# Reading a minibinder interface on an acyl-CoA thioesterase

The target, an acyl-CoA thioesterase from Pseudomonadota: MTEARMTEIVFPDHTNHLGTLFGGQALAWMDKAAFVAASRYARRTVVTARSEQIDFHTAVPKGALVELVARVVEVGRTSMQVEVEMRKEDLLTGASELATRGRFTMIALDAGGRPTPVPALP

The starting minibinder, 66 residues long: SLRFGLFSPEALKKFDDILIESNGGKARVDIEMPDPDRLVVTLYANGKKYRFVSTKDDPMELEFVN

Backbone model:
Amino acid sequence: MTEARMTEIVFPDHTNHLGTLFGGQALAWMDKAAFVAASRYARRTVVTARSEQIDFHTAVPKGALVELVARVVEVGRTSMQVEVEMRKEDLLTGASELATRGRFTMIALDAGGRPTPVPALP
Amino acid sequence: SLRFGLFSPEALKKFDDILIESNGGKARVDIEMPDPDRLVVTLYANGKKYRFVSTKDDPMELEFVN
């Protein structure tokens, strides 16, 4: 299964006035992970067409480690459904918890910017 | 890639404030890019629906939601 893993540390620049990760930053990291997974699968330029069912479960404090795992779980003719999970980890205790999960629709493009077929899943 | 740079800092802050207020950060988000110059974010939180729309000509529009 084609996947991507990303690891980030939540720095103060990533956080709001309460010291927790900006929701927009979380979405940007998840989209990047989806982009990598889809790029590996298609070996073409890819773009995000939409994402849906992005569930924010818990806030992520500054200083936490986050691990994002993105997997291509379904494909159409030119599209890929990429499931992304972001887990937070307390680096001192090892406690880990799902923070955010979502599904991204990625489209493969040819050199002319037109949708192009992707391989079928095995 | 998502283009959150299409939203103003004010719009992004409001999005985050709503997310913070939503019962410990619980919310659902749908994101749609109907075309290369438009980003539509729907945030479901606090039993309400918030819609943020950004376009090239009006990159900072906050829409009224129920």

The site combined a target helix, bearing G23, L27 and D31, with an exposed strand edge running from about T48 to F56. The binder's first strand paired with that edge through backbone hydrogen bonds. Its first helix lay against target G23, L27 and F56, and its N-terminal loop reached target D31 and T48.

All structures and binding effects here were computed in silico, and none was measured. Each mutant was built on the best design so far, the current lead, and compared with it. Residues belong to the binder unless identified as the target's.

## The helix end and the loop beside target F56

Predicted affinity for the R3D, N23M, A27P mutant went up. N23, at the end of the helix, had made no steady contact, whereas the longer, nonpolar M23 lay against target F56, T58 and A59. In the following loop, P27 kept alanine's backbone hydrogen bond with target F56 and added packing against that residue. Position 3 stayed out of the interface, and I20 lost contact with target L18. Covering the target's aromatic ring plausibly helped, although no single mutation could be credited. This mutant became the current lead.

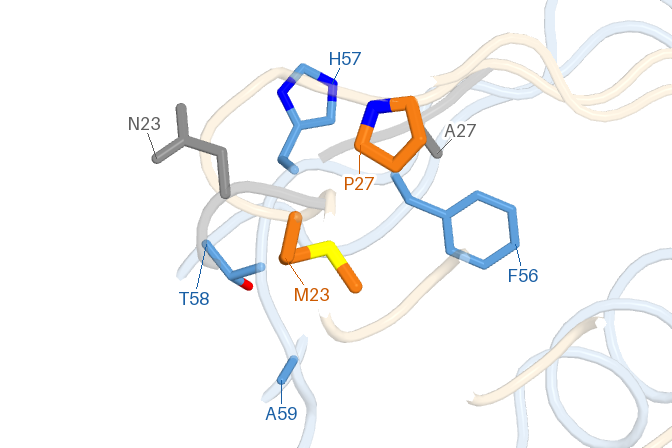
A27P and N23M beside target F56, H57, T58 and A59, with old side chains in gray, new ones in orange and target residues in blue. These views use one predicted model apiece and draw its polar contacts as dashes; only those that persist from model to model count as bonds in the text.

F15I, L19K and P27W together seemed to hurt predicted binding badly. F15 had rested on target G23 and L27, and both L19 and P27 on target F56. The mutant could not be placed reliably on the target, so its contacts were unknown. A lost aromatic ring, a charge in a nonpolar patch and a bulky loop residue were all possible causes.

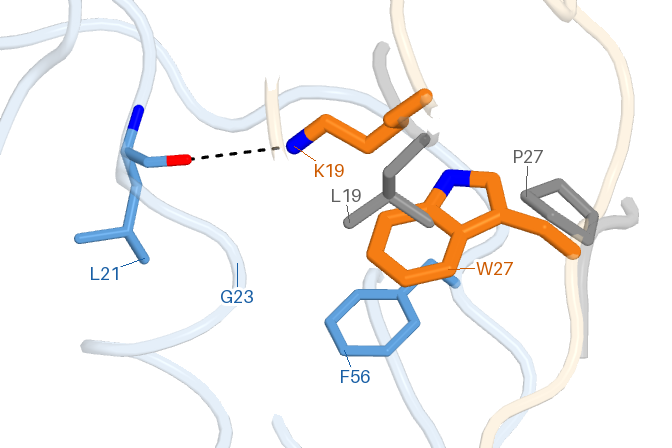
P27W and L19K, shown with target L21, G23 and F56.

Under I31L, modelled binding was essentially unaffected. In the first strand, leucine kept isoleucine's packing on target L27 and I54 and its backbone pairing with target S51. It added contact with that serine, while V29 lost touch with target I54. Either isomer apparently suited this hydrophobic spot, and the current lead kept I31.

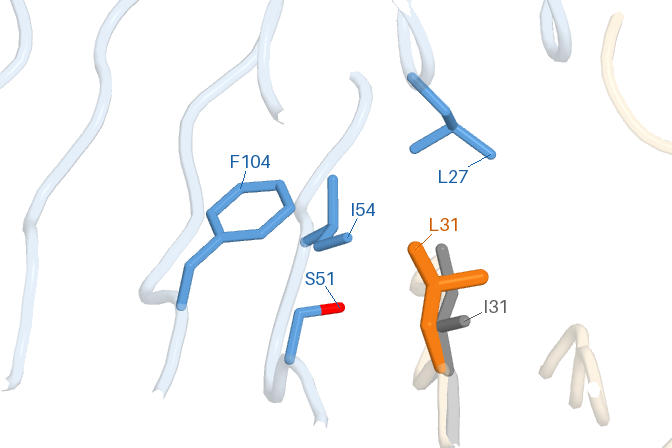
I31L among target L27, S51, I54 and F104.

Predicted affinity for P27L fell sharply. Leucine still touched target F56, but the backbone hydrogen bond to it disappeared, and I20 regained contact with target L18 to no evident benefit. Proline restricts backbone rotation, so it may have held the loop in a shape suited to pairing.

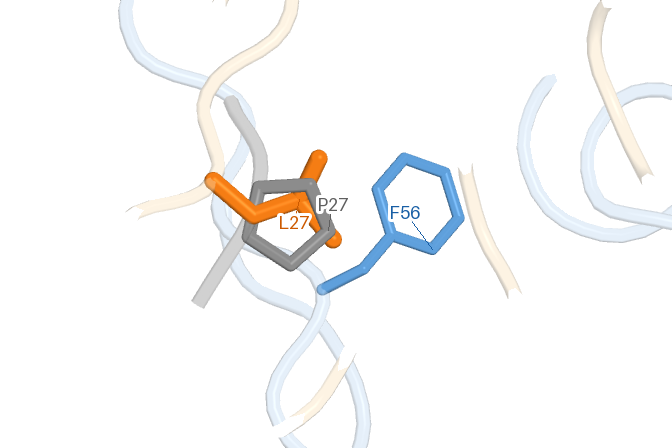
P27L next to target F56.

The combination of L2S, L19I and M23F looked very damaging to computed binding. L2 had packed on target D31 and T48, while L19 and M23 had covered target F56. No dependable bound arrangement emerged. Shrinking the terminal leucine or reshaping either helix side chain could have spoiled the fit, but these effects could not be separated.

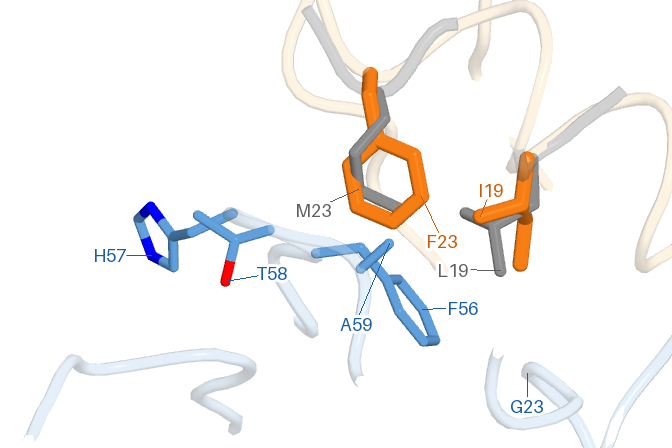
M23F and L19I, shown with target G23, F56, H57, T58 and A59.

With F4L and K26N, predicted binding was about the same. In the N-terminal loop, F4 had leaned on target L27, and leucine found target G24 instead. Position 26 only grazed target F56 and H57 as either lysine or asparagine. One nonpolar contact seemed to substitute for another, and neither mutation was retained.

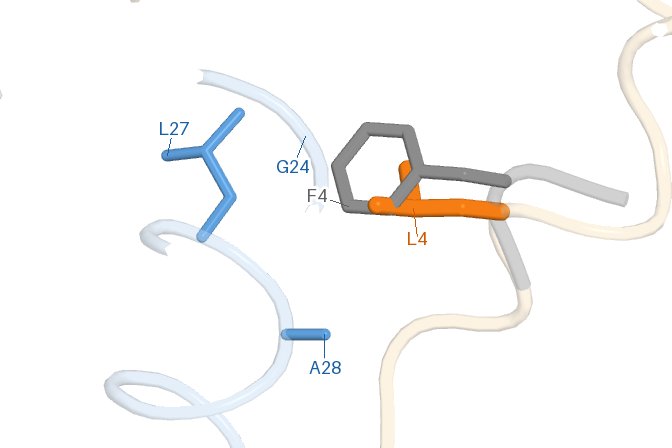
F4L near target G24, L27 and A28.

Predicted affinity for M23T went down. Methionine had reached target F56, T58 and A59, but threonine made no steady contact, and renewed packing of I20 on target L18 did not compensate. Threonine, like the original asparagine, was probably too short and polar to cover this patch. Because it was made alone, this mutation supported a real contribution from M23.

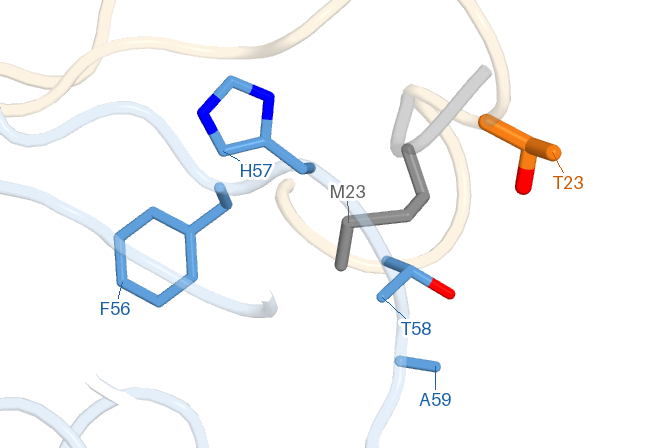
M23T beside target F56, H57, T58 and A59.

## The paired strand and its flanks

Together, L2Q, R28K and V29S appeared to weaken modelled binding greatly. Q2 preserved leucine's contacts, and strand position 28 shifted from target Q53 to target D55. S29 retained the backbone bond with target I54 and contact with target F56, but lost valine's packing on that isoleucine. P27 also stopped packing on target F56, while D16 and I20 gained contacts with target N16 and L18, respectively. A small hydroxyl side chain among hydrophobic neighbours was a plausible culprit, though not an isolated one.

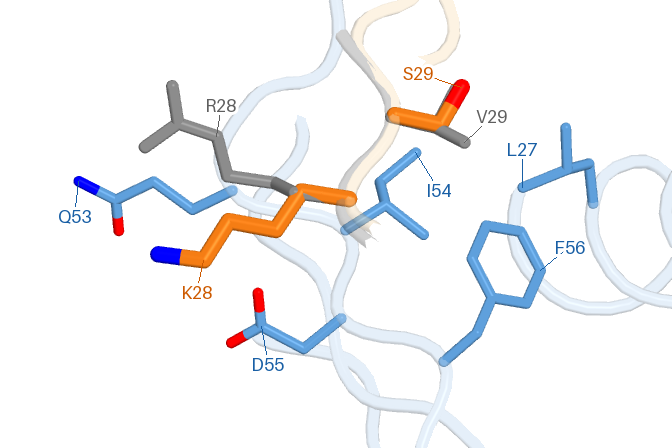
V29S and R28K with target L27, Q53, I54, D55 and F56.

Under G5S and D30F, predicted binding was better. Position 5 made no steady contact before or after. D30 had hydrogen-bonded to the backbone of target Q53, whereas F30 lay across target E52 and Q53. I31 gained a backbone hydrogen bond to target S51, and V29 lost packing on target I54. An aromatic ring can rest on the methylene groups of polar side chains, and removing a negative charge beside a glutamate may also have helped. Both mutations entered the current lead.

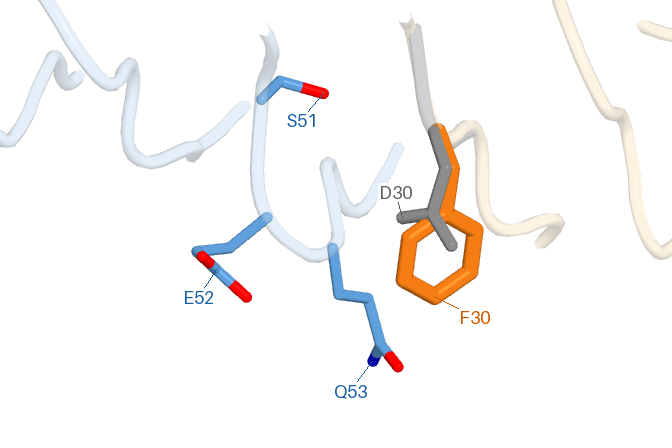
D30F against target S51, E52 and Q53.

Predicted affinity for L12M stayed about the same. In the helix, leucine had no steady partner and methionine merely brushed target G24. The position seemed too peripheral for this swap to matter, and L12 remained.

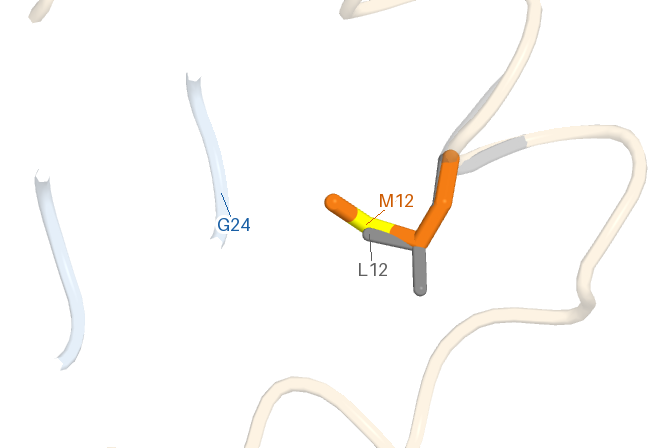
L12M near target G24.

The S1F, F15Y, M33K mutant seemed far worse in computed binding. S1 had skimmed target D31, V47 and T48, while F1 settled on target K32 and F35. Y15 kept contact with target G23 but lost target L27, which V29 now touched. At the strand's end, K33 preserved methionine's backbone bond with target A49. Tyrosine's hydroxyl may have fitted poorly against the nonpolar helix face, but any of the mutations could have contributed.

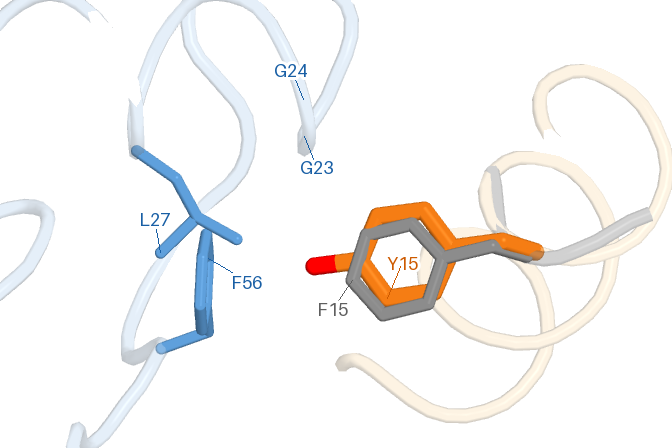
F15Y with target G23, G24, L27 and F56.

Under P27V, modelled binding was worse. Valine kept both the backbone bond and the packing with target F56, so the contacts did not explain the decline. With leucine also unfavorable, proline's rigidity looked more relevant than hydrophobicity alone.

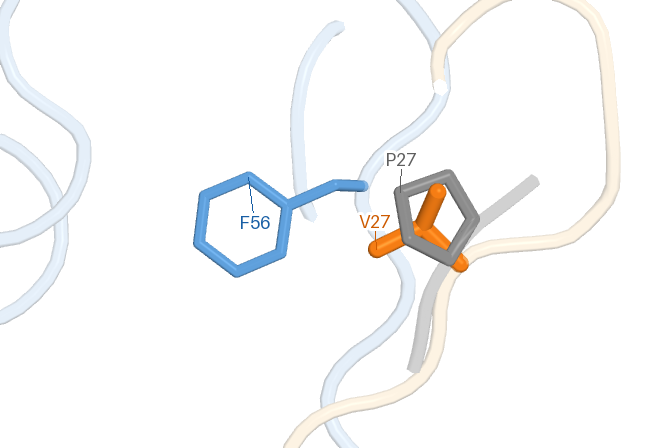
P27V next to target F56.

Predicted affinity for M33K alone went up. Methionine's backbone bond with target A49 was lost, and lysine only lightly touched target T48 and A49. I31 gained packing on target S51, while M23 lost target A59 and P27 lost its packing on target F56. These shifts offered no clear reason for the gain. The result did suggest that S1F, F15Y or both had caused the earlier triple mutant's decline. K33 joined the current lead.

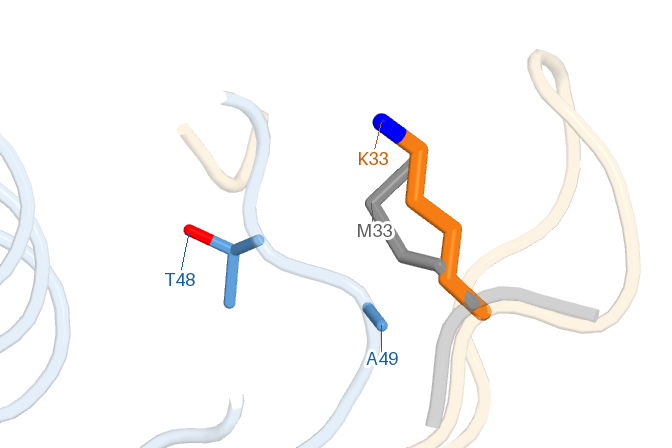
M33K beside target T48 and A49.

V29W appeared to cost a great deal of predicted binding. Valine had nestled against target L27 and F56 while its backbone paired with target I54. With tryptophan, no credible placement was found. The large indole probably could not fit between the paired strands and the target helix.

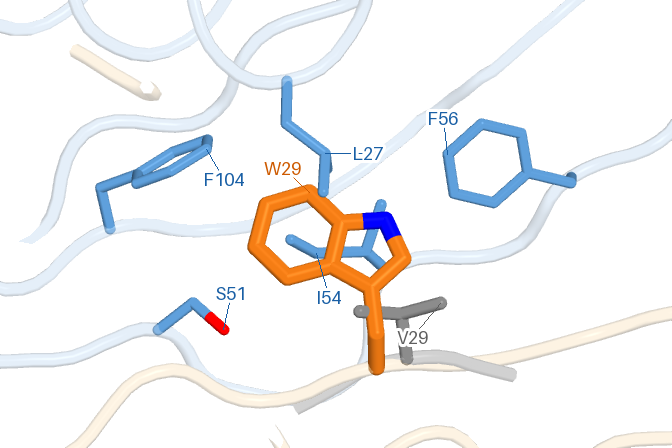
V29W laid onto the earlier design's pose, with target L27, S51, I54, F56 and F104.

With F4L, P27V and V29A, computed binding was far worse. L4 traded target L27 for target G24 and kept target A28, while V27 kept its backbone bond with target F56 and packed against it. A29 still paired with target I54 but no longer reached target L27 or F56. Among smaller shifts, F15 gained contact with target F56 and I31 lost a backbone bond to target S51. P27V had already been unfavorable alone, and the space left by alanine may have deepened the loss.

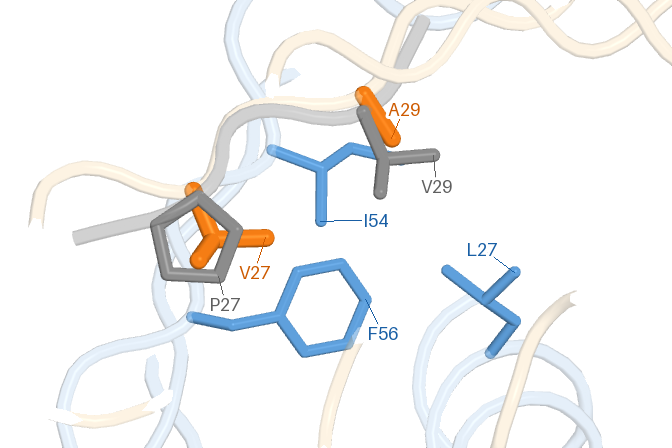
V29A and P27V with target L27, I54 and F56.

## Around the rim of the site

Predicted affinity for K26G, D37T and Y44E together was little changed. Lysine had only grazed target F56 and H57, and glycine still brushed the phenylalanine. Loop position 37 and second-strand position 44 made no steady contact in either form, which probably explained the tolerance. The current lead stayed as it was.

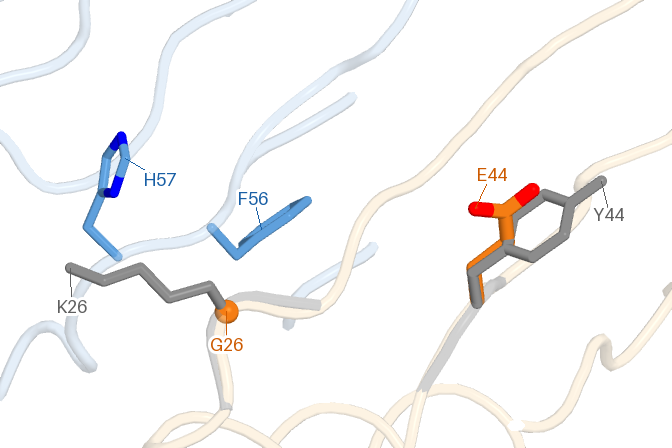
K26G and Y44E, shown with target F56 and H57.

S1R, L2V and I31M in combination seemed to reduce modelled binding severely. R1 left serine's light contacts for target F35, and V2 kept leucine's partners. M31 retained its backbone bonds and its packing on target L27 and I54, but exchanged packing on target S51 for target F104. At the strand's far end, E32 met target R50 and K33 paired with target A49, while at the near end P27 lost its backbone bond with target F56. The longer methionine may have shifted the strand, although the terminal mutations could equally have mattered.

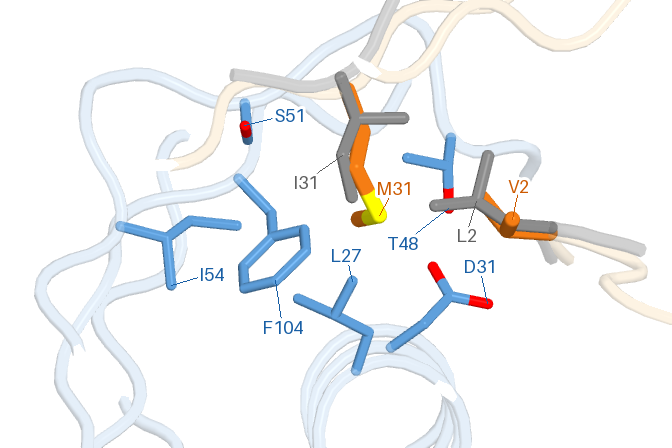
I31M and L2V with target L27, D31, T48, S51, I54 and F104.

Under the reversion F30D, predicted binding was worse. Aspartate recovered its hydrogen bond to the backbone of target Q53 but gave up the ring's packing on target E52 and Q53. I31 lost its extra bond to target S51, and small packing gains around target I54, F56 and A59 did not compensate. This mutant isolated position 30, supporting phenylalanine as a source of the earlier improvement.

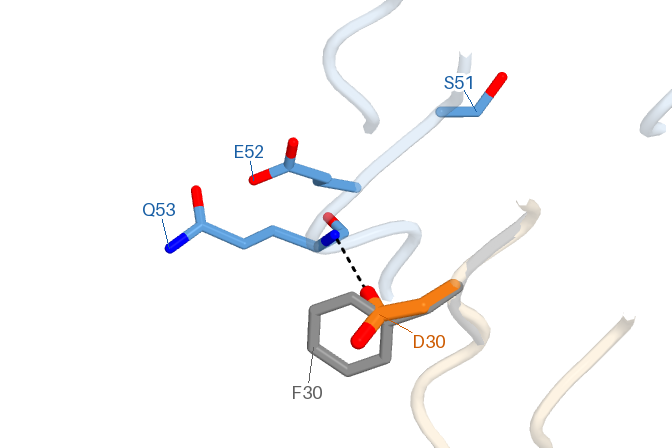
F30D against target S51, E52 and Q53.

## The interface as a whole

The best design carried R3D, G5S, N23M, A27P, D30F and M33K. It had a confidently modelled interface and was predicted to bind far better than the starting design.

Its sequence: SLDFSLFSPEALKKFDDILIESMGGKPRVFIEKPDPDRLVVTLYANGKKYRFVSTKDDPMELEFVN

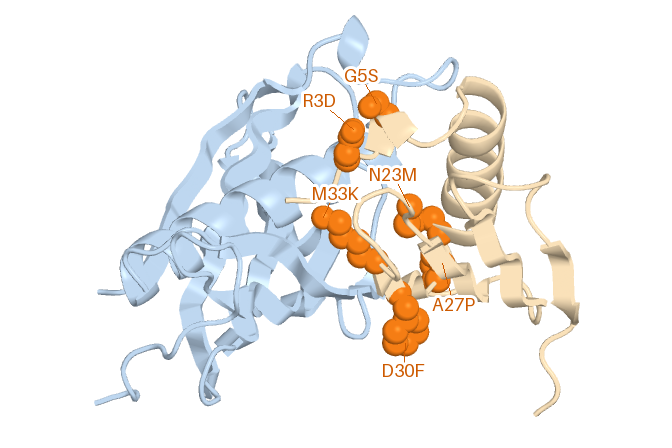
The final complex, with the target in pale blue, the binder in pale orange and side chains that differ from the start as orange spheres.

The predictions favored a binder strand paired with target S51, I54 and F56, with medium-sized, branched hydrophobic side chains beside target L27: valine at 29, and isoleucine or leucine at 31. Around target F56, they favored proline at 27 and the long, nonpolar methionine at 23. Phenylalanine was preferred to aspartate over target E52 and Q53, and lysine to methionine at 33, the latter for unclear reasons. L2, F15, D16 and L19 also held contacts in the best design, though none was mutated alone.

The predictions argued against tryptophan at 29, threonine at 23, and leucine or valine at 27. Small side chains at 29 and replacements at 1, 2, 15 or 19 were also suspect, but only from combined mutants. Positions 4, 12, 26, 37 and 44 appeared to tolerate the substitutions tried.